# Reading a nanobody interface on a DUF4279 protein

The starting design is a 114-residue nanobody that the model cannot place with confidence on its target, a DUF4279 domain-containing protein from Luteibacter. All structures and outcomes here are computed predictions, plausible but untested by experiment.

Target sequence: MTISVSLRIFSQDLTAADIVASLNLTPTRQWTKGEIRTAPSGRVLDGVWENTYVTFRLMDGQRIGLADALSSCVRQLDHLASVLDKLRQRGAKTELFVGWFLDKDGGDALPSDLLVALSNLGLDLSLDVYTADTHSKAHP

Starting design: QVQLQESGGGLVQAGGSLRLSCAASGSDDEDDAIGWYRQAPGKQREFVAISFAGITFEAGSVKGRFTISRDNAKNTVYLQMNSLEPEDTAVYYCNVKVWPGQYWGQGTQVTVSA

A model of the two together, with the target as the first chain:
């Protein structure tokens, strides 16, 4: 199984620069609410961003189980618990965005201690699960 | 927020090739999951391929014949379909997952004649 994880932060009230400075991490992608929308290439799109968004790549497609991947991300972020809490107090939403790629049907157990650690960081989980075996019960 | 435009479908003989394109505009991020699904007449929509965070992943039924690729500079995802078979006949849909939802294109028809 293969796992990718990003930390994602959304806000209606903060700028991307404020969020980046608070976390002192190198962002993968960012924009501030009200800025003209651009593609990653710099090409101008229609309209403006309707929220502030910052993402940080934590794990790039590693052959690892889900529980071990999330434990690694928690260790990377544990020193930021207070900063993340302050961002949320200012209305930010904070999550881990997970791509979970399975060669065949399977799963993983998330230990209760890991779930507590995620909750202490205030991180939602957004899970996208893909399996190579699509001959039964494929979900759109 | 997100707009998807598919192109490249059509009629092709068995053994032939087609390349589908999906141009995304909006809050597109290289970490966003962008991919392809297909729906044949009388069947449920099924997964074909996905590009997510630098990973490409194809369904077992098309692996080795179909390849997904992503051009972040053009904000575009491609599906290269080789060795097409009549069973590949379907409407092909582009999909992007951007929290808290997902978005679908209008679909492009691919028809493979015997």
């Amino acid at each position: 199984m293969t796992i990718s994880v990003s930390l994602r932060i959304f806000s209606q009230d903060l700028t991307a620069a404020d969020i980046v400075a608070s976390l002192n991490l190198t962002p993968t992608r960012q924009w501030t609410k009200g800025e003209i929308r651009t593609a990653p290439s710099g090409r101008v799109l229609d309209g403006v961003w309707e929220n502030t968004y910052v993402t940080f790549r934590l794990m790039d497609g590693q052959r690892i189980g889900l529980a071990d991947a999330l434990s690694s991300c928690v260790r990377q972020l544990d020193h930021l618990a207070s900063v993340l809490d302050k961002l949320r107090q200012r209305g930010a939403k904070t999550e881990l965005f997970v791509g979970w790629f399975l060669d065949k049907d399977g799963g993983d157990a998330l230990p209760s201690d890991l779930l507590v650690a995620l909750s202490n960081l205030g991180l939602d989980l957004s899970l996208d699960v893909y399996t190579a075996d699509t001959h039964s019960k494929a979900h759109p | 927020q997100v707009q998807l435009q598919e192109s490249g479908g059509g009629l092709v003989q068995a053994g032939g090739s087609l390349r589908l394109s999906c141009a995304a505009s909006g809050s597109d991020d290289e970490d966003d999951a962008i991919g392809w699904y297909r729906q044949a007449p009388g069947k449920q929509r099924e997964f074909v391929a996905i590009s997510f965070a630098g990973i490409t992943f194809e369904a077992g039924s098309v692996k080795g014949r179909f390849t997904i690729s992503r051009d972040n500079a053009k904000n575009t995802v491609y599906l290269q379909m080789n060795s097409l078979e009549p069973e590949d006949t379907a409407v092909y849909y582009c999909n992007v997952k951007v929290w808290p939802g997902q978005y679908w294109g209008q679909g492009t028809q691919v028809t493979v004649s015997a």

Numbering runs sequentially along each chain, without an antibody scheme. Residues belong to the binder unless marked as the target's. Each variant is built on and compared with the current lead, initially the starting design.

## The three CDR loops

Problem: D29W+I55Y+A59Y changes one CDR1 and two CDR2 residues, none with reliable contacts. What is the expected effect on binding?

Solution: Likely impaired. The binder remains unplaced despite three new aromatic rings, so contacts cannot explain the decline.

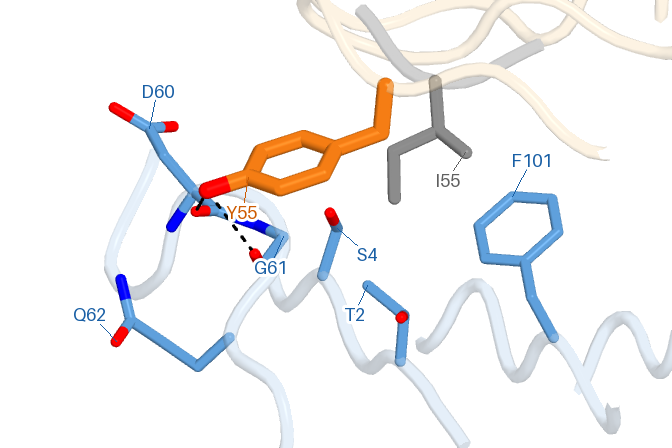
I55Y near target T2, G61 and F101, with the old side chain gray, the new one orange and target residues blue. Each close-up shows one of several predicted models, with close polar atoms joined by dashes; a bond that most other predictions lack is treated as absent in the text.

Problem: D31 in CDR1 has no established partner. Would D31Y change predicted binding?

Solution: No, essentially not. Y31 only grazes target R29, and the edit is dropped.

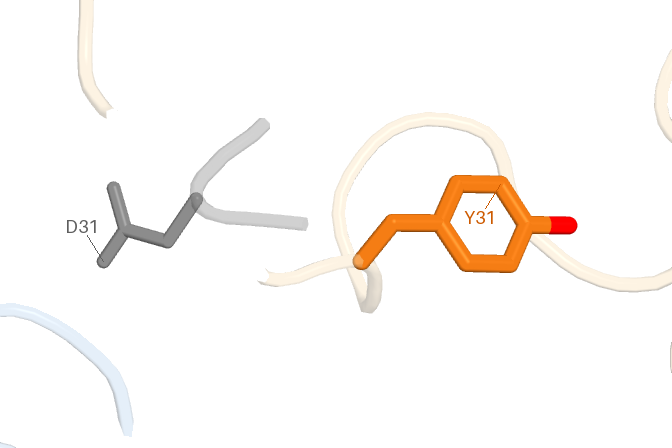
D31Y, with the old binder laid onto the new pose and no target residue close enough to draw.

Problem: W99 in CDR3 also lacks a known partner. Is W99L predicted to hurt binding?

Solution: No, it looks neutral. The pose stays uncertain, and the starting design remains the current lead.

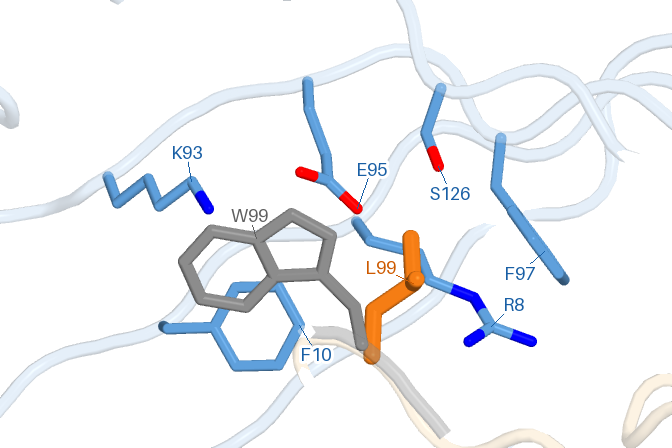
W99L near target R8, F10 and E95.

## CDR2, CDR3 and the target's strands

Problem: G54 in CDR2 has no dependable contacts. Any predicted penalty from G54T?

Solution: None; it is a gain, and this variant becomes the current lead. T54 packs against and hydrogen-bonds to target D60. Its hydroxyl, which glycine lacks, may help settle the pose.

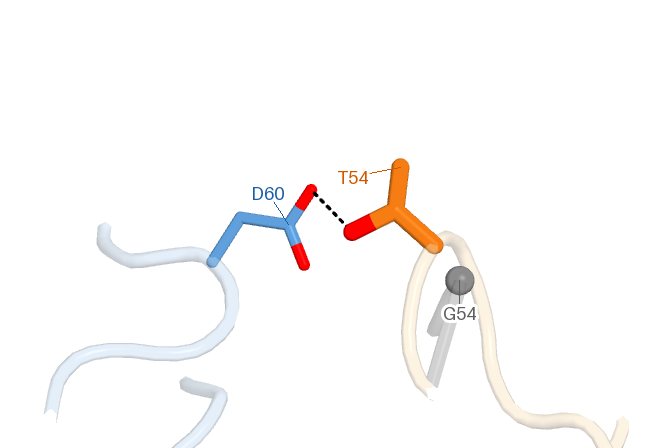
G54T beside target D60.

Problem: F52 in CDR2 rests on target S4, F97, G99 and F101. How is F52L expected to compare?

Solution: Likely comparable, and it is not kept. L52 holds target F97 and F101 while I55 picks up target T2 and S4, suggesting that this hydrophobic contact needs no ring.

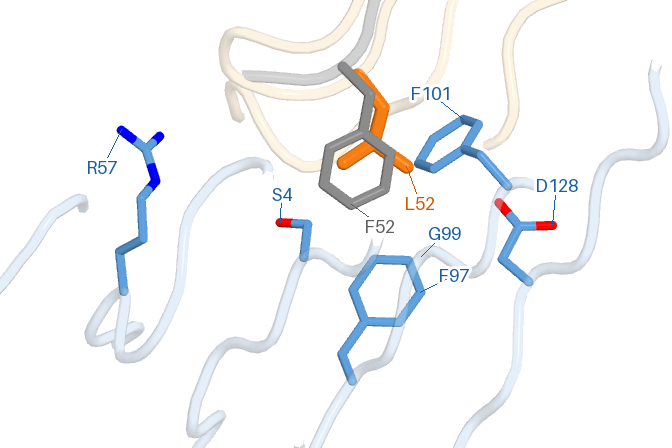
F52L with target S4, F97, G99 and F101.

Problem: A53 in CDR2 brushes target R57 and D60. Would A53M alter modelled binding?

Solution: Hardly, so A53 stays. Methionine packs on both and reaches target S4, V5 and S6, but D31 loses target F97, possibly cancelling the gain.

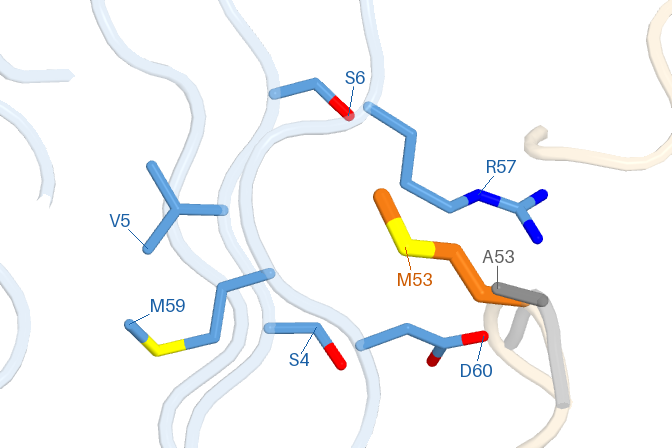
A53M with target S4, V5, S6, R57 and D60.

Problem: D28 in CDR1 lies against target P40 and W49, I55 against target G61 and F101, and W99 against target R8 and F10. Is D28G+I55V+W99Q expected to harm binding?

Solution: No, it helps, and all three edits carry forward. The G28 backbone hydrogen-bonds to target R29, V55 keeps target F101, and Q99 meets target F10 and E95. D32 also gains a salt bridge with target R8. Smaller side chains may allow better seating, though no single edit can be credited.

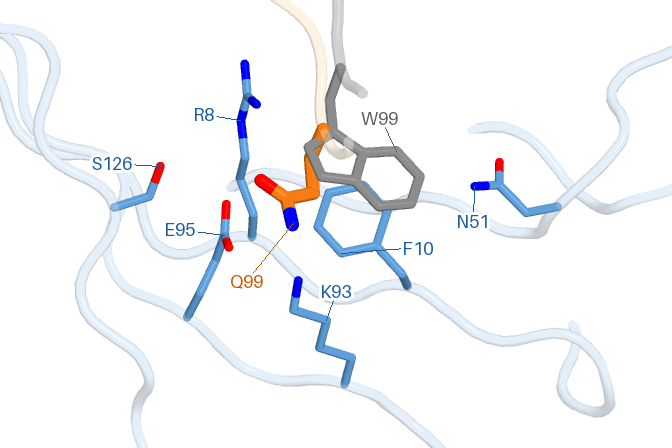
W99Q with target R8, F10 and E95.

Problem: I50 in CDR2 contacts target F101 and Y130. Does I50V carry a predicted penalty?

Solution: No, a bonus, making this the current lead. V50 keeps only target Y130, so contacts do not explain the gain. One carbon fewer may ease crowding.

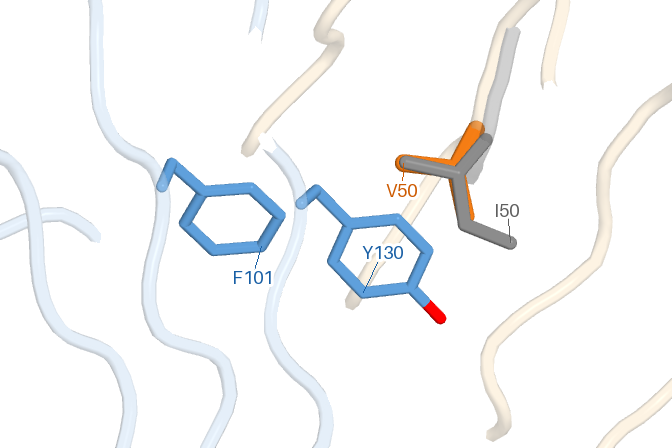
I50V beside target F101 and Y130.

Problem: V50 touches target Y130, F52 covers the target patch around F97 and F101, and Q99 touches target F10. What is expected from V50L+F52S+Q99I?

Solution: Binding is likely much impaired, and the pose becomes uncertain. Putting small, polar serine on a hydrophobic patch is a plausible cause, but the other edits may contribute.

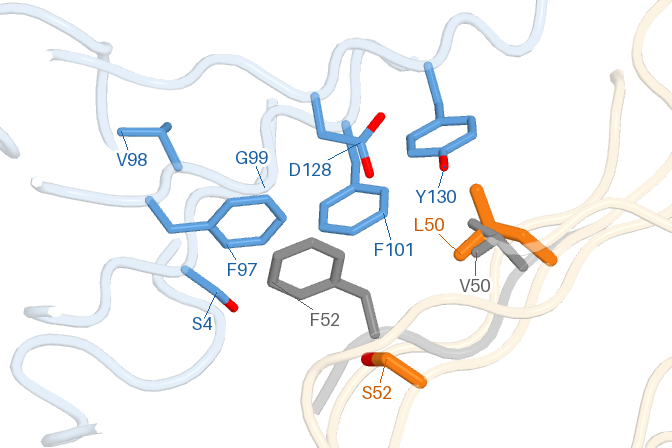
F52S and V50L with target F97, F101 and Y130.

## CDR1 and the target's aromatic patch

Problem: The G28 backbone bonds to target R29, D29 contacts target R29 and Y53, and D32 pairs with target R8. F57 in CDR2 spans target F101, L102 and Y130 through A132. Would G28A+D29H+D32I+F57Y change predicted binding?

Solution: Yes, it is far weaker, and the pose shifts. A28 keeps its backbone bond, but H29 lacks the aspartate's hydrogen bond to target Y53, and I32 loses the salt bridge. Y57 touches only target F101 and D103. Both polar anchoring and packing appear to suffer.

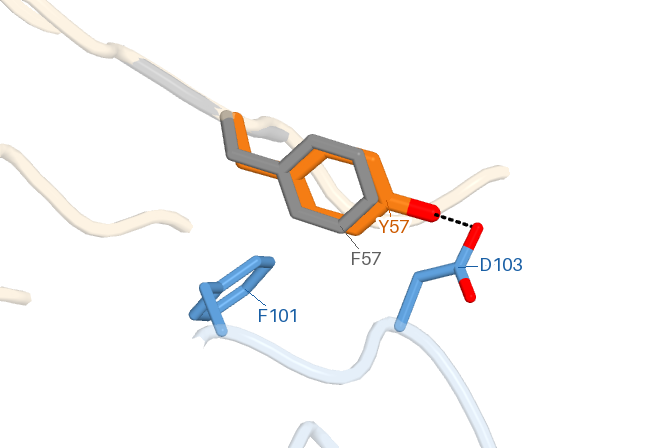
F57Y with target F101 and D103, the old binder laid onto the new pose.

Problem: S27 in CDR1 grazes target P40, F52 covers the target's F97 and F101 patch, T54 bonds to target D60, and P100 in CDR3 has no steady partner. Is S27D+F52L+T54G+P100H predicted to hurt?

Solution: No, it helps, and becomes the current lead. D27 forms a salt bridge with target R37, packs on target W31 and W49, and bonds through its backbone to target R29. D31 gains hydrogen bonds to target S6 and T55. L52 contacts target F97, F101 and D128, G54 gives up target D60, and H100 stays free. Since F52L alone was neutral earlier, better CDR1 anchoring is a plausible but unisolated explanation.

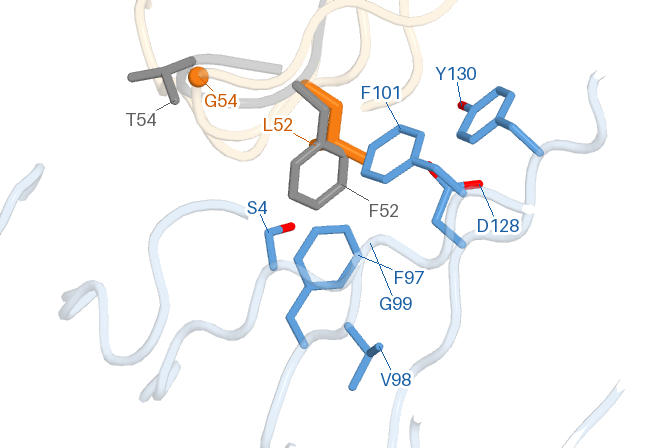
F52L and T54G with target F97, F101 and D128.

Problem: D27 pairs with target R37, G28 skims target R29 and P40, D31 binds target S6, T55 and R57, and L52 sits on target F97 and F101. Any expected penalty from D27N+G28A+D31Y+L52R?

Solution: Yes, a large one, with a shifted pose. R52 gains a salt bridge to target D128, but N27 barely reaches target R37, and A28 and Y31 make no steady contact. Removing two acids that face arginines probably outweighs the new pairing.

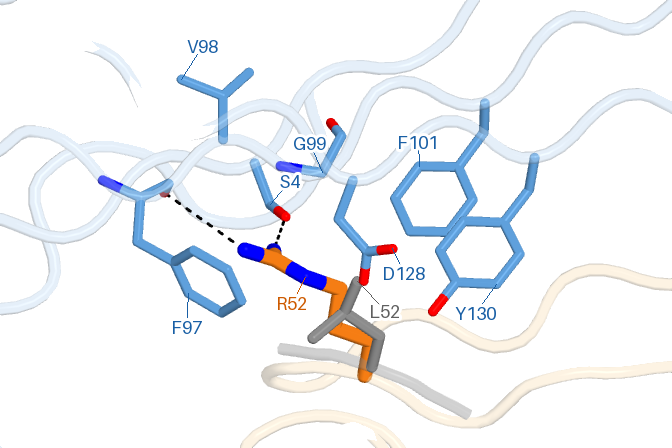
L52R with target S4, F97, F101 and D128.

Problem: G26 in CDR1 brushes target R37 and L45. G28, D31 and F57 keep the partners described above. How should G26D+G28V+D31S+F57L fare in the model?

Solution: Binding is likely impaired, and the pose moves. D26 pairs with target R43, but V28 has no steady partner, S31 loses the aspartate's polar bonds, and L57 releases target L102. The new salt bridge apparently cannot compensate.

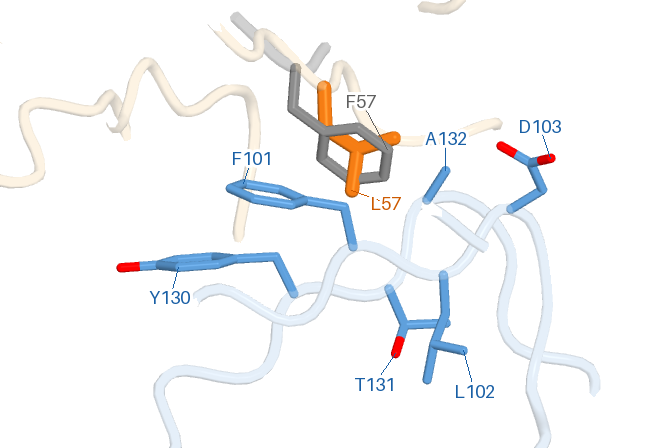
F57L with target F101, L102, Y130, T131 and A132.

## The edge near target T2

Problem: V55 nestles against target T2 and F101. Would V55W bind differently in the model?

Solution: Yes, far more weakly. W55 keeps both partners and adds target G61, so the contacts alone give no explanation. The ring may be too bulky.

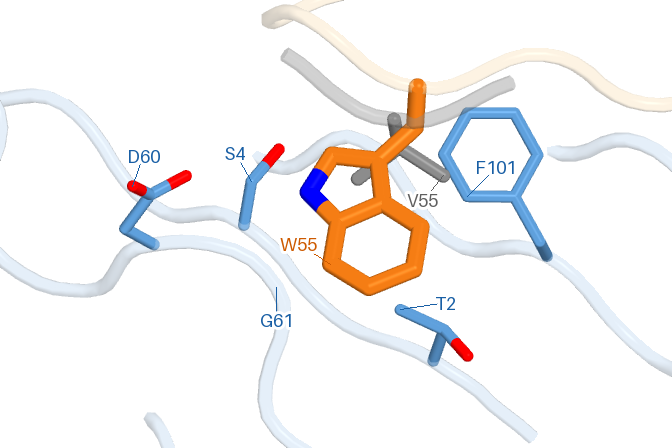
V55W with target T2, G61 and F101.

Problem: From that same seat on target T2 and F101, is V55F predicted to hurt binding?

Solution: Yes, badly. F55 leaves both for target D60 and G61. Together with the tryptophan result, this suggests that the site suits a compact side chain.

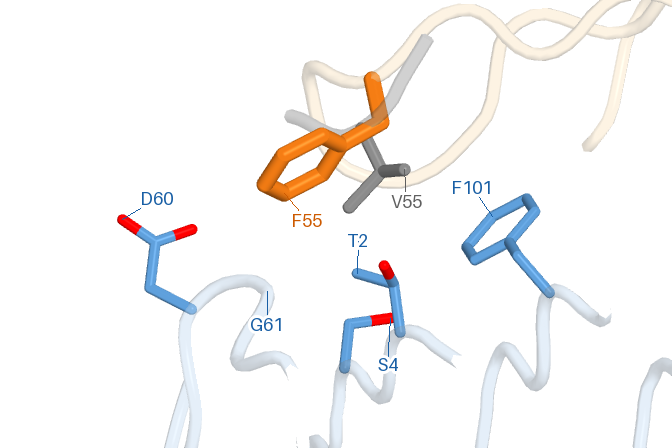
V55F with target T2, D60, G61 and F101.

## Around target R57

Problem: D31 hydrogen-bonds to target S6 and T55, forms a salt bridge with target R57 and packs on target F97. Any predicted penalty from D31Q?

Solution: Yes, a penalty. Q31 retains target S6 and F97 but loses target T55 and R57. A short, charged side chain seems to matter in this pose, whereas the earlier neutral D31Y came before any pose had settled.

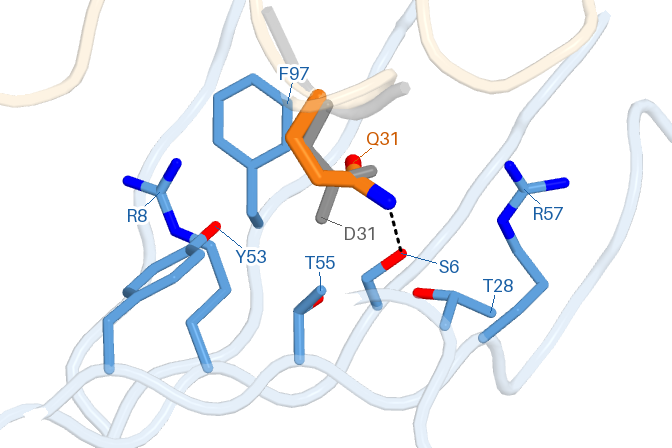
D31Q with target S6, T55, R57 and F97.

Problem: G28 skims target R29 and P40, G54 grazes target R57, and K97 in CDR3 bonds to target D128 and Y130. What is expected from G28E+G54D+K97S?

Solution: Likely impaired binding. E28 adds nothing, and D54 pairs with target R57 but sits near the like-charged target D60. S97 loses both of lysine's bonds. Repulsion and lost anchoring may each contribute.

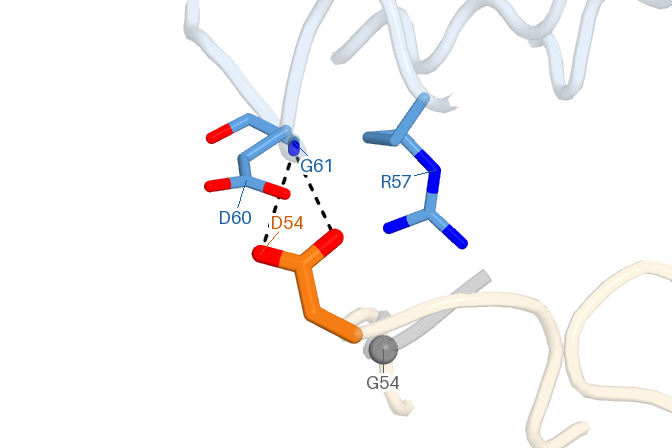
G54D with target R57, D60 and G61.

## What the target wants

The best design overall is the variant made by S27D+F52L+T54G+P100H. Relative to the start it carries S27D+D28G+I50V+F52L+I55V+W99Q+P100H, with position 54 back to glycine. It is predicted to bind far better, through a confidently modelled interface.

Final design: QVQLQESGGGLVQAGGSLRLSCAASGDGDEDDAIGWYRQAPGKQREFVAVSLAGVTFEAGSVKGRFTISRDNAKNTVYLQMNSLEPEDTAVYYCNVKVQHGQYWGQGTQVTVSA

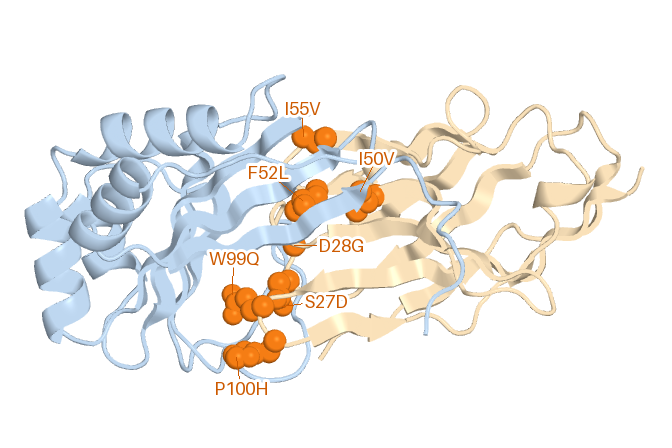
The final complex, with the target pale blue, the binder pale orange and side chains that differ from the start as orange spheres.

The predictions favor an acidic CDR1: D27 facing target R37, D29 bonding to target Y53, and E30 and D31 pairing with target R57. Of these, only D31 has support from a single edit in the settled pose.

They also favor hydrophobic cover for the target's F97, F101 and Y130, supplied by F47, V50, V55, F57 and leucine or phenylalanine at 52. At the margins, K97 pairs with target D128, Q99 bonds to target N51, and the backbones of A53 and G60 bond to target R57 and A132, respectively.

The clearest things to avoid are aromatic rings at 55 and loss of the charge at 31. Polar residues at 52, replacements for G28, F57 or K97, and an acid at 54 also look unfavorable, though only in combined edits. Extra contacts alone do not ensure better predicted binding.